Engineer: The target is a DUF29 domain-containing protein from Cyanobacteriota: MEPQVKAKPPSLYEADYQLWLDQTIAQLKARNFSDLDLENLVEEIESLGRSEKQAIASYLMRLCEHLLKIKYWESEREMCLRGWKREVINFRLQIQEGLETSPSLKSFLQDSFAKQYKNGRKLFLNASDLNASLVPQEPEFTLEQALDEDWLPWQPE

The starting design is a 63-residue minibinder: SSEKEKIREFKRFLEEALEEMEEQIERLEKFGSASAKGRRRRRIRLASLIKQAIAALEEMLNQ

Here is the predicted structure of the unmutated complex.
Amino acid sequence: MEPQVKAKPPSLYEADYQLWLDQTIAQLKARNFSDLDLENLVEEIESLGRSEKQAIASYLMRLCEHLLKIKYWESEREMCLRGWKREVINFRLQIQEGLETSPSLKSFLQDSFAKQYKNGRKLFLNASDLNASLVPQEPEFTLEQALDEDWLPWQPE
Amino acid sequence: SSEKEKIREFKRFLEEALEEMEEQIERLEKFGSASAKGRRRRRIRLASLIKQAIAALEEMLNQ
């Protein structure tokens, strides 16, 4: 790895991804290895895994946020419950799609669930302005319950 | 040599990435969302690039 002394001008990969891709393909077809951007080819491959983890973690955080809205935001429930349920369905579908594409992400979600709950709780408290003592610091539902399409943490009578 | 060993290591990295990527391409075909289609197309394009890189590295190793 080459040392980075200061921010240098963006590489083509960062400045114009489609042009970088076209040039990389042309270089490989021409067997022009001296100009091949190996560092960013590796980065492109590795970034796929990071982006999948980042996306599914964000969906879990947002799912937790909305489950907490459904359970604790009583003053807005009459107006917003239908919308919150729609978002829960959307986040569950996105998580399911990620898990079916990359089953190894299940253990990643299990390991990060407490963190994503805490982040979702923070977003919820900031949005609702509720007293933090009303919302548990640790999840009172499991990851399996959060992902269960038939489960909600609150139901009308 | 040390250079050939680095080339073999990089080739192995690419082969492992390609194998996983091809599995994901197959799995993504089942979903109809715009997100899944975009993710699949990106992987197909990158897999093609990786296959060409592997072939080029094999030629270098056989010199």

How does it sit?

Analyst: All structures and binding outcomes here are computed predictions, not measurements. Two binder helices lie against a largely helical target surface. Phe10 and Phe13 on the first, and Leu46, Leu49 and Ile50 on the second, cover a hydrophobic patch that includes target Ile25, Leu38, Leu41, Val42 and Ile45. Binder arginines pair with target Glu44, Glu52 and Glu97.

Engineer: What does Gln24Asn + Gln52Ser do to the binder?

Analyst: Gln24, on the first helix, touches target Thr101 and hydrogen-bonds to Ser102; Gln52, on the second, meets target Leu28 and Lys29. Predicted binding is about the same, so the starting design stays. Asn24 keeps only the Thr101 contact and Ser52 grazes Lys29, suggesting that the lost contacts contribute little.

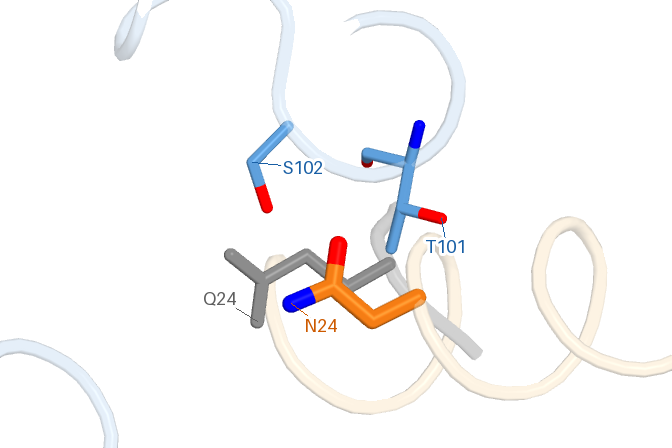
Gln24Asn beside target Thr101 and Ser102, with the old side chain gray, the new one orange and target residues blue. Only one of the repeated predictions is pictured each time, with dashes for its possible hydrogen bonds; the text goes by what most predictions agree on, which may be fewer bonds.

Engineer: And Arg27Asp?

Analyst: Arg27, on the first helix, hydrogen-bonds to the backbone of target Thr101 and rests against Pro103. The replacement is predicted to weaken binding. The mutant cannot be placed reliably, but aspartate cannot donate that bond and may be repelled by target Glu100.

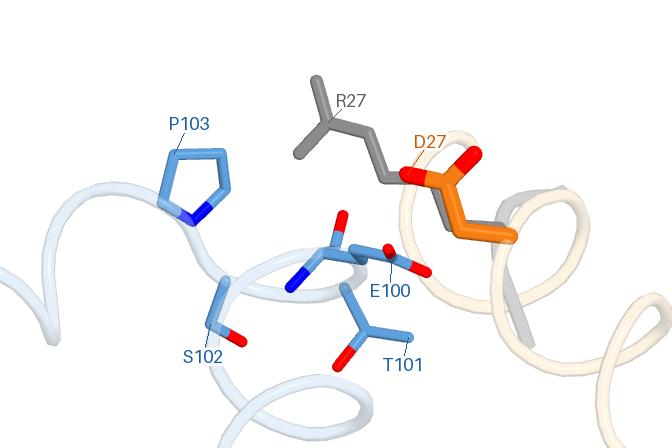
Arg27Asp near target Glu100, Thr101 and Pro103.

Engineer: What about Arg42Met + Glu59Lys, on the second helix?

Analyst: Arg42 forms a salt bridge with target Glu44, and Glu59 with target Arg31. The pair brings a predicted loss. Its pose is uncertain; removing both charge pairs is a plausible cause, though their effects cannot be separated.

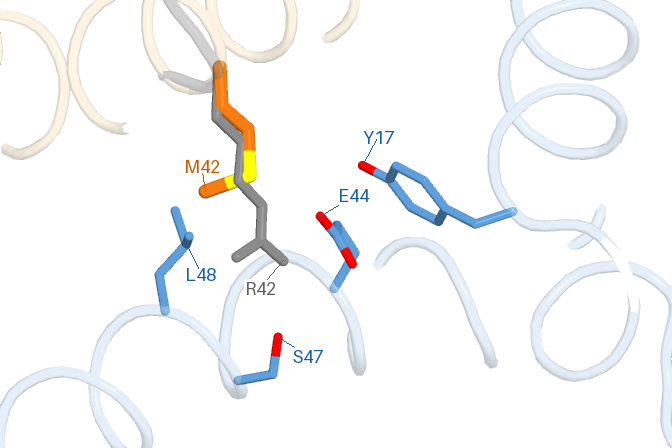
Arg42Met laid onto the earlier design's pose, near target Tyr17, Glu44 and Leu48.

Engineer: How does Arg45Val + Leu46Tyr fare?

Analyst: On the second helix, Arg45 contacts target Leu21, while Leu46 sits against target Glu44, Ile45 and Leu48. Predicted binding is weaker. No dependable arrangement emerges. Tyrosine may crowd the interface, or valine may suit the helix poorly.

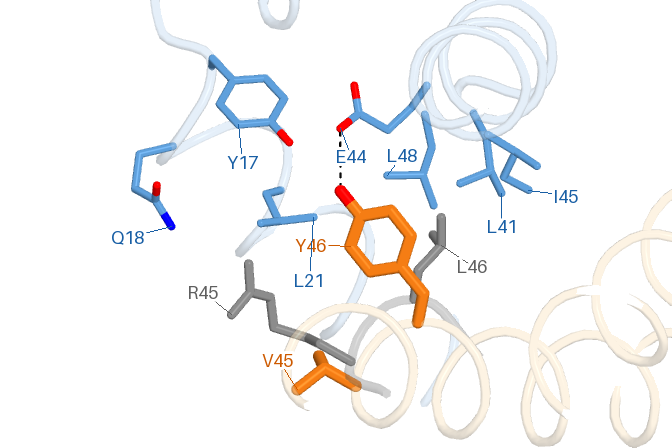
Arg45Val + Leu46Tyr among target Leu21, Glu44, Ile45 and Leu48.

Engineer: What about Leu14Phe?

Analyst: Leu14, on the first helix, only brushes target Ile45. The predicted gain is large, and this becomes the best design so far. Phe14 reaches target Leu38, Leu41, Val42 and Ile45. Its ring probably fills hydrophobic space that leucine leaves open, outweighing contacts lost by binder Leu49 and Ala53.

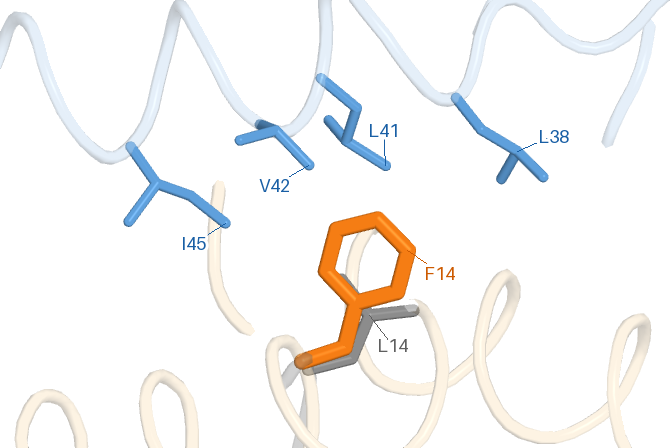
Leu14Phe with target Leu38, Leu41, Val42 and Ile45.

Engineer: And Arg27Trp + Phe31Tyr on that design?

Analyst: Arg27 still bonds to target Thr101, and Phe31, in the binder's loop, lies against target Glu97 and Glu100. This mutant is expected to reduce affinity greatly. Without a trustworthy pose the cause is unclear, though both mutants lacking Arg27 suggest that its contacts matter.

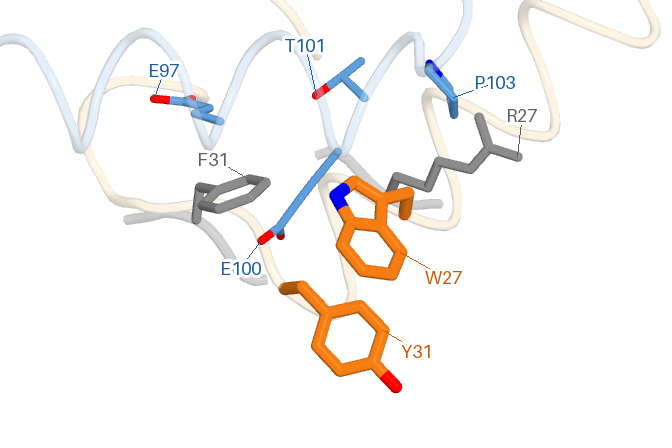
Arg27Trp + Phe31Tyr laid onto the earlier design's pose, near target Glu97, Glu100, Thr101 and Pro103.

Engineer: What happens with Arg42Lys + Leu49Ile?

Analyst: Arg42 pairs with target Glu44 and touches Leu48; Leu49 now rests on target Ile25. Predicted binding is stronger, and both replacements carry forward. Lys42 keeps the Leu48 contact without the salt bridge, while Ile49 touches target Leu41 as well as Ile25. Better hydrophobic fit may explain it, but neither replacement is isolated.

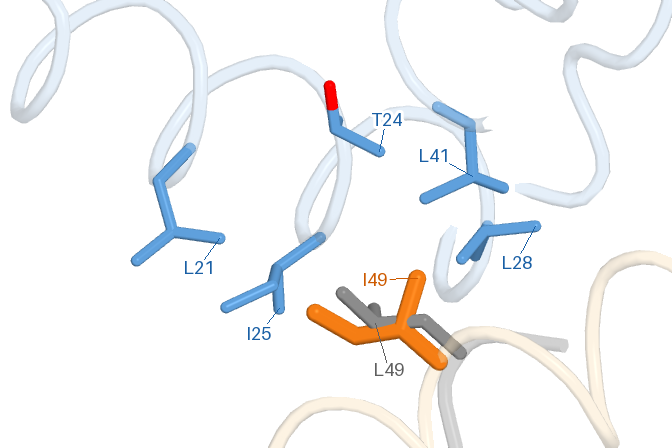
Leu49Ile among target Ile25, Leu28 and Leu41.

Engineer: And Leu28Phe?

Analyst: Leu28, late in the first helix, touches target Thr101. The result is a predicted loss. Phe28 still meets Thr101, and binder Phe31 joins it, but binder Gln24 loses that contact and Lys30 loses a salt bridge to target Glu100. The ring may displace its neighbors.

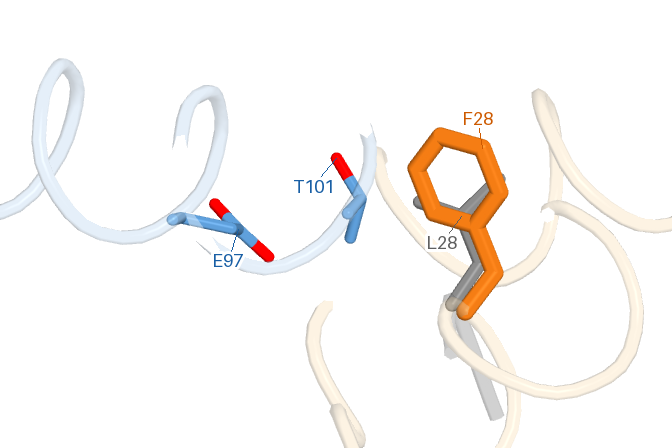
Leu28Phe beside target Glu97 and Thr101.

Engineer: What does Arg39Tyr do?

Analyst: Arg39, on the second helix, bridges target Glu52 and Glu97. The replacement is expected to reduce affinity. Tyrosine finds no lasting contact, probably because a neutral ring cannot stand in for a positive charge between two carboxylates.

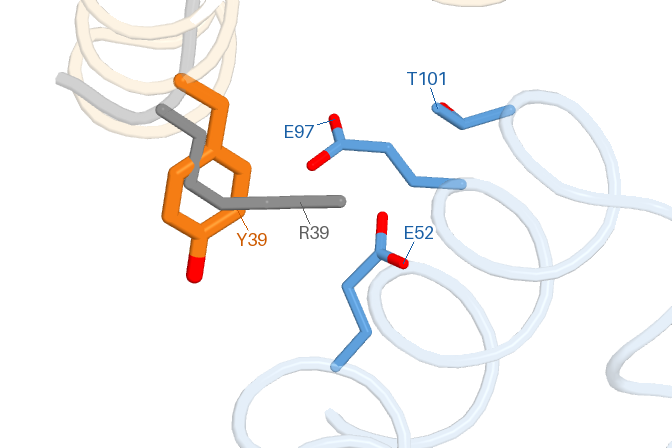
Arg39Tyr with target Glu52, Glu97 and Thr101.

Engineer: How about Phe10Ile + Gln24Met?

Analyst: Phe10 covers target Leu38, Glu39 and Val42, and Gln24 hydrogen-bonds to target Ser102. Predicted binding is far weaker. Ile10 scarcely reaches Val42, and Met24 touches target Thr101 and Ser102 without the bond; new contacts elsewhere do not compensate. Since the Asn24 mutant tolerates losing that bond, the missing ring is the likelier cause.

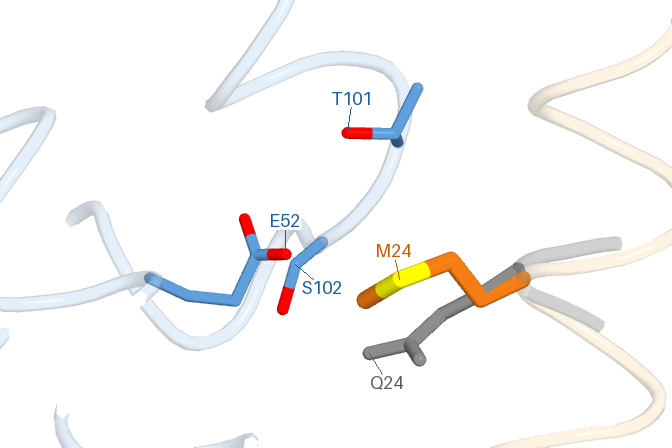
Gln24Met near target Glu52, Thr101 and Ser102.

Engineer: And Phe14Leu?

Analyst: Phe14 spans target Leu38, Leu41, Val42 and Ile45. Restoring leucine is predicted to weaken binding sharply. Leu14 again only grazes Ile45, which supports the idea that the ring anchors the binder on this patch.

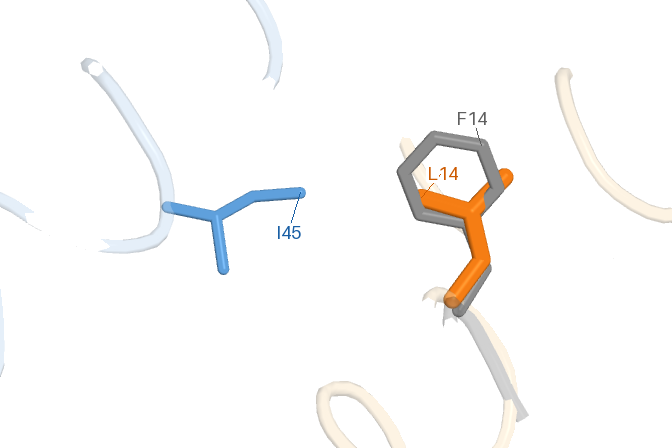
Phe14Leu beside target Ile45, with the old binder laid onto the new pose.

Engineer: What about Ile49Ala?

Analyst: Ile49 sits against target Ile25 and Leu41. The predicted loss is large. Alanine hardly reaches either, and binder Leu57 loses contact with target Leu38. A methyl group probably leaves a gap, which a new salt bridge from binder Arg45 to target Asp22 cannot offset.

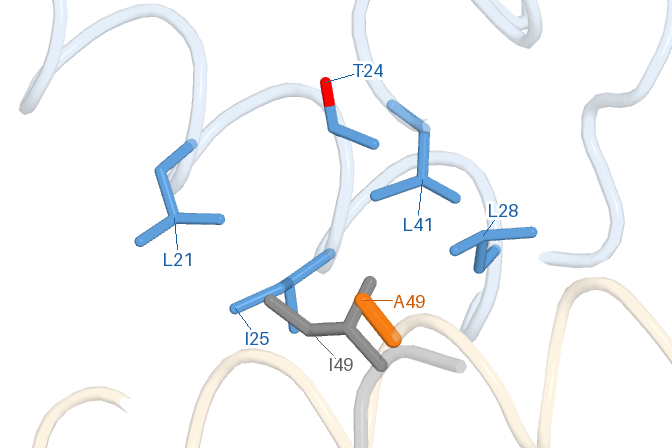
Ile49Ala among target Ile25, Leu28 and Leu41.

Engineer: How does Phe10Tyr + Arg45Gln fare?

Analyst: Phe10 lies on target Leu38, Glu39 and Val42, while Arg45 now just skims target Leu21. The pair is expected to enhance affinity and becomes the best design so far. Tyr10 retains Leu38 and Val42, Gln45 lightly touches target Leu21 and Ile25, and binder Lys42 gains a hydrogen bond to target Tyr17. That bond may help, but neither replacement can be credited alone.

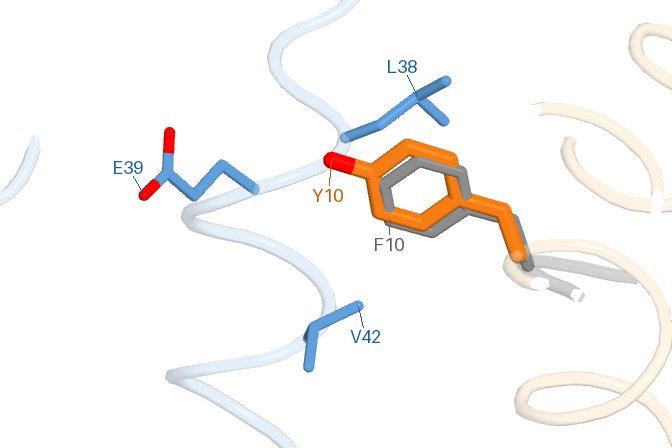
Phe10Tyr with target Leu38, Glu39 and Val42.

Engineer: And Ser33Val + Lys42Ile?

Analyst: Ser33, in the loop, brushes target Glu97. In this design Lys42 both bonds to target Tyr17 and pairs with Glu44. Predicted binding is much weaker. Val33 remains marginal, while Ile42 makes no stable contact, so losing lysine's polar interactions is the more probable cause.

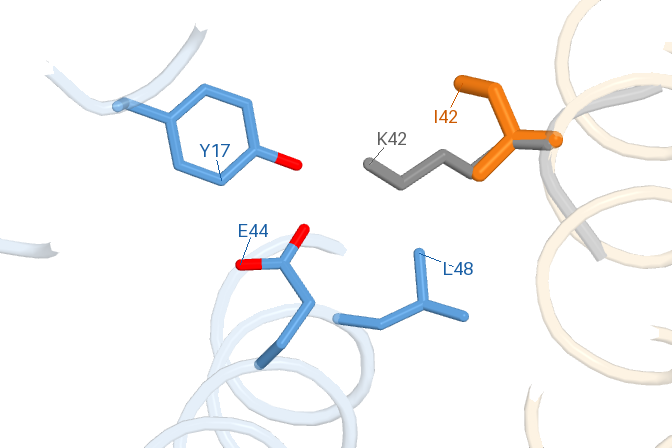
Lys42Ile near target Tyr17, Glu44 and Leu48.

Engineer: What does Phe13Tyr do?

Analyst: Phe13 rests on target Val42 and Ile45. Predicted affinity is essentially unchanged, so phenylalanine stays. Tyrosine makes the same contacts, suggesting that the ring does the work and the hydroxyl adds little.

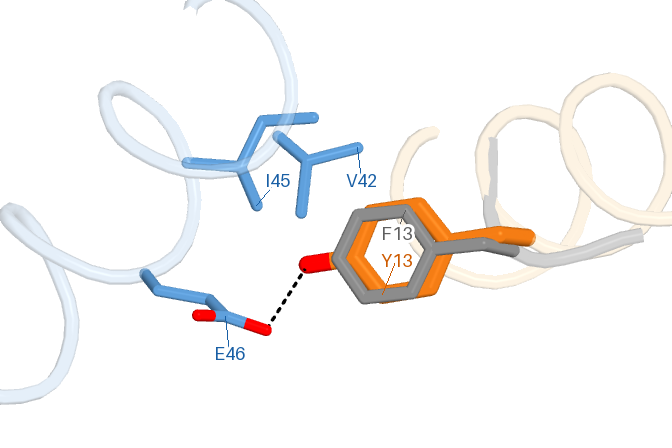
Phe13Tyr beside target Val42, Ile45 and Glu46.

Engineer: And Ala17Phe?

Analyst: Ala17, on the first helix, touches target Ile45. This mutant brings a large predicted loss. Phe17 still meets Ile45, but binder Ile49 loses target Leu41. The ring may be too bulky here, propping the surfaces apart.

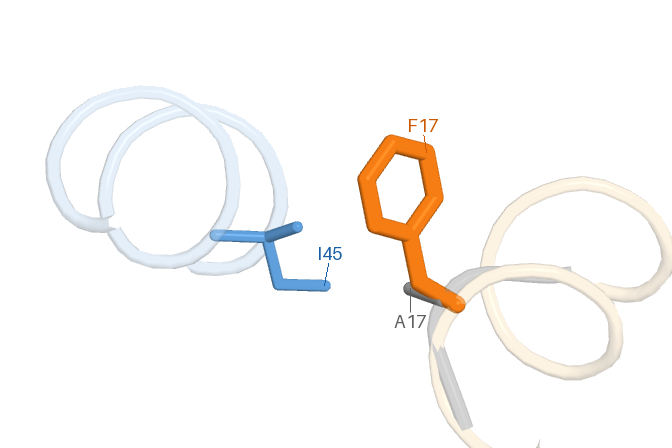
Ala17Phe beside target Ile45.

Engineer: What about Phe31Leu + Gln52Gly?

Analyst: Phe31 contacts target Glu97 and Glu100, and Gln52 contacts target Leu28. Predicted binding holds roughly level, and neither replacement is kept. Leu31 retains Glu97, while Gly52 hardly touches the target. Binder Arg39 gains a hydrogen bond to target Thr101 as binder Lys30 loses its bridge to Glu100, so the changes may cancel.

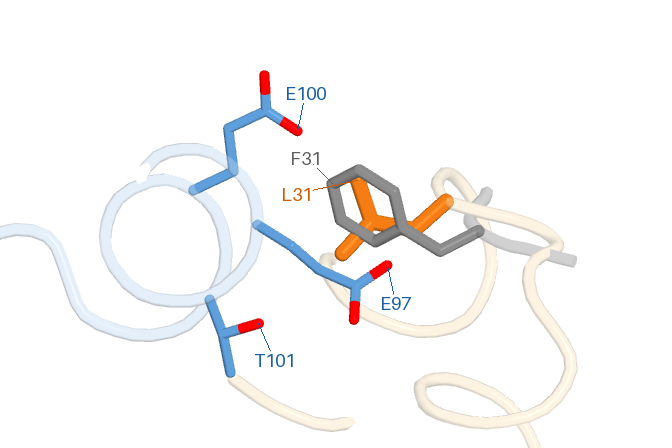
Phe31Leu near target Glu97, Glu100 and Thr101.

Engineer: Which design is best overall?

Analyst: The one carrying Phe10Tyr + Leu14Phe + Arg42Lys + Arg45Gln + Leu49Ile. Its interface is modelled confidently, and its predicted binding is far stronger than the starting design's. Its sequence is: SSEKEKIREYKRFFEEALEEMEEQIERLEKFGSASAKGRRRKRIQLASIIKQAIAALEEMLNQ

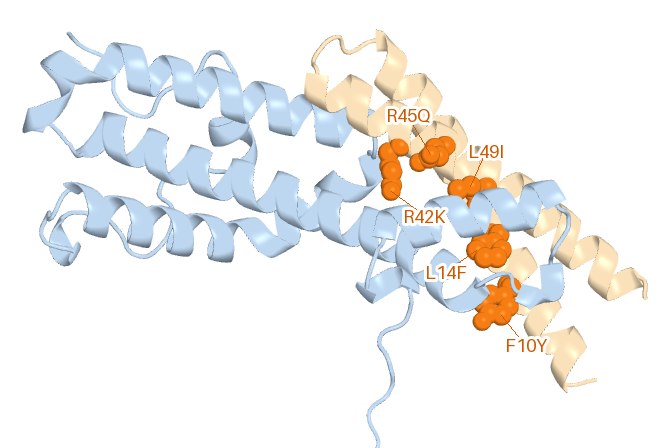
The whole final complex, target pale blue and binder pale orange, with side chains that differ from the start as orange spheres.

Engineer: What does this target want from a binder?

Analyst: The predictions favor closely fitted hydrophobic coverage of target Ile25, Leu38, Leu41, Val42 and Ile45. On the binder, the clearest evidence supports phenylalanine at 14, a substantial aliphatic side chain such as isoleucine at 49, and a small residue at 17. Phenylalanine or tyrosine suits 13 and apparently 10.

Around that core, they favor positive charge facing the target's glutamates: arginine at binder position 39 and, judging from paired replacements, lysine or arginine at 42. Binder Arg27 also appears worth keeping for its bond to the backbone of target Thr101, whereas binder position 52 looks tolerant. They argue against bulky rings at binder positions 17 and 28, shrinking 14 or 49, and removing the positive charge at 27, 39 or, probably, 42.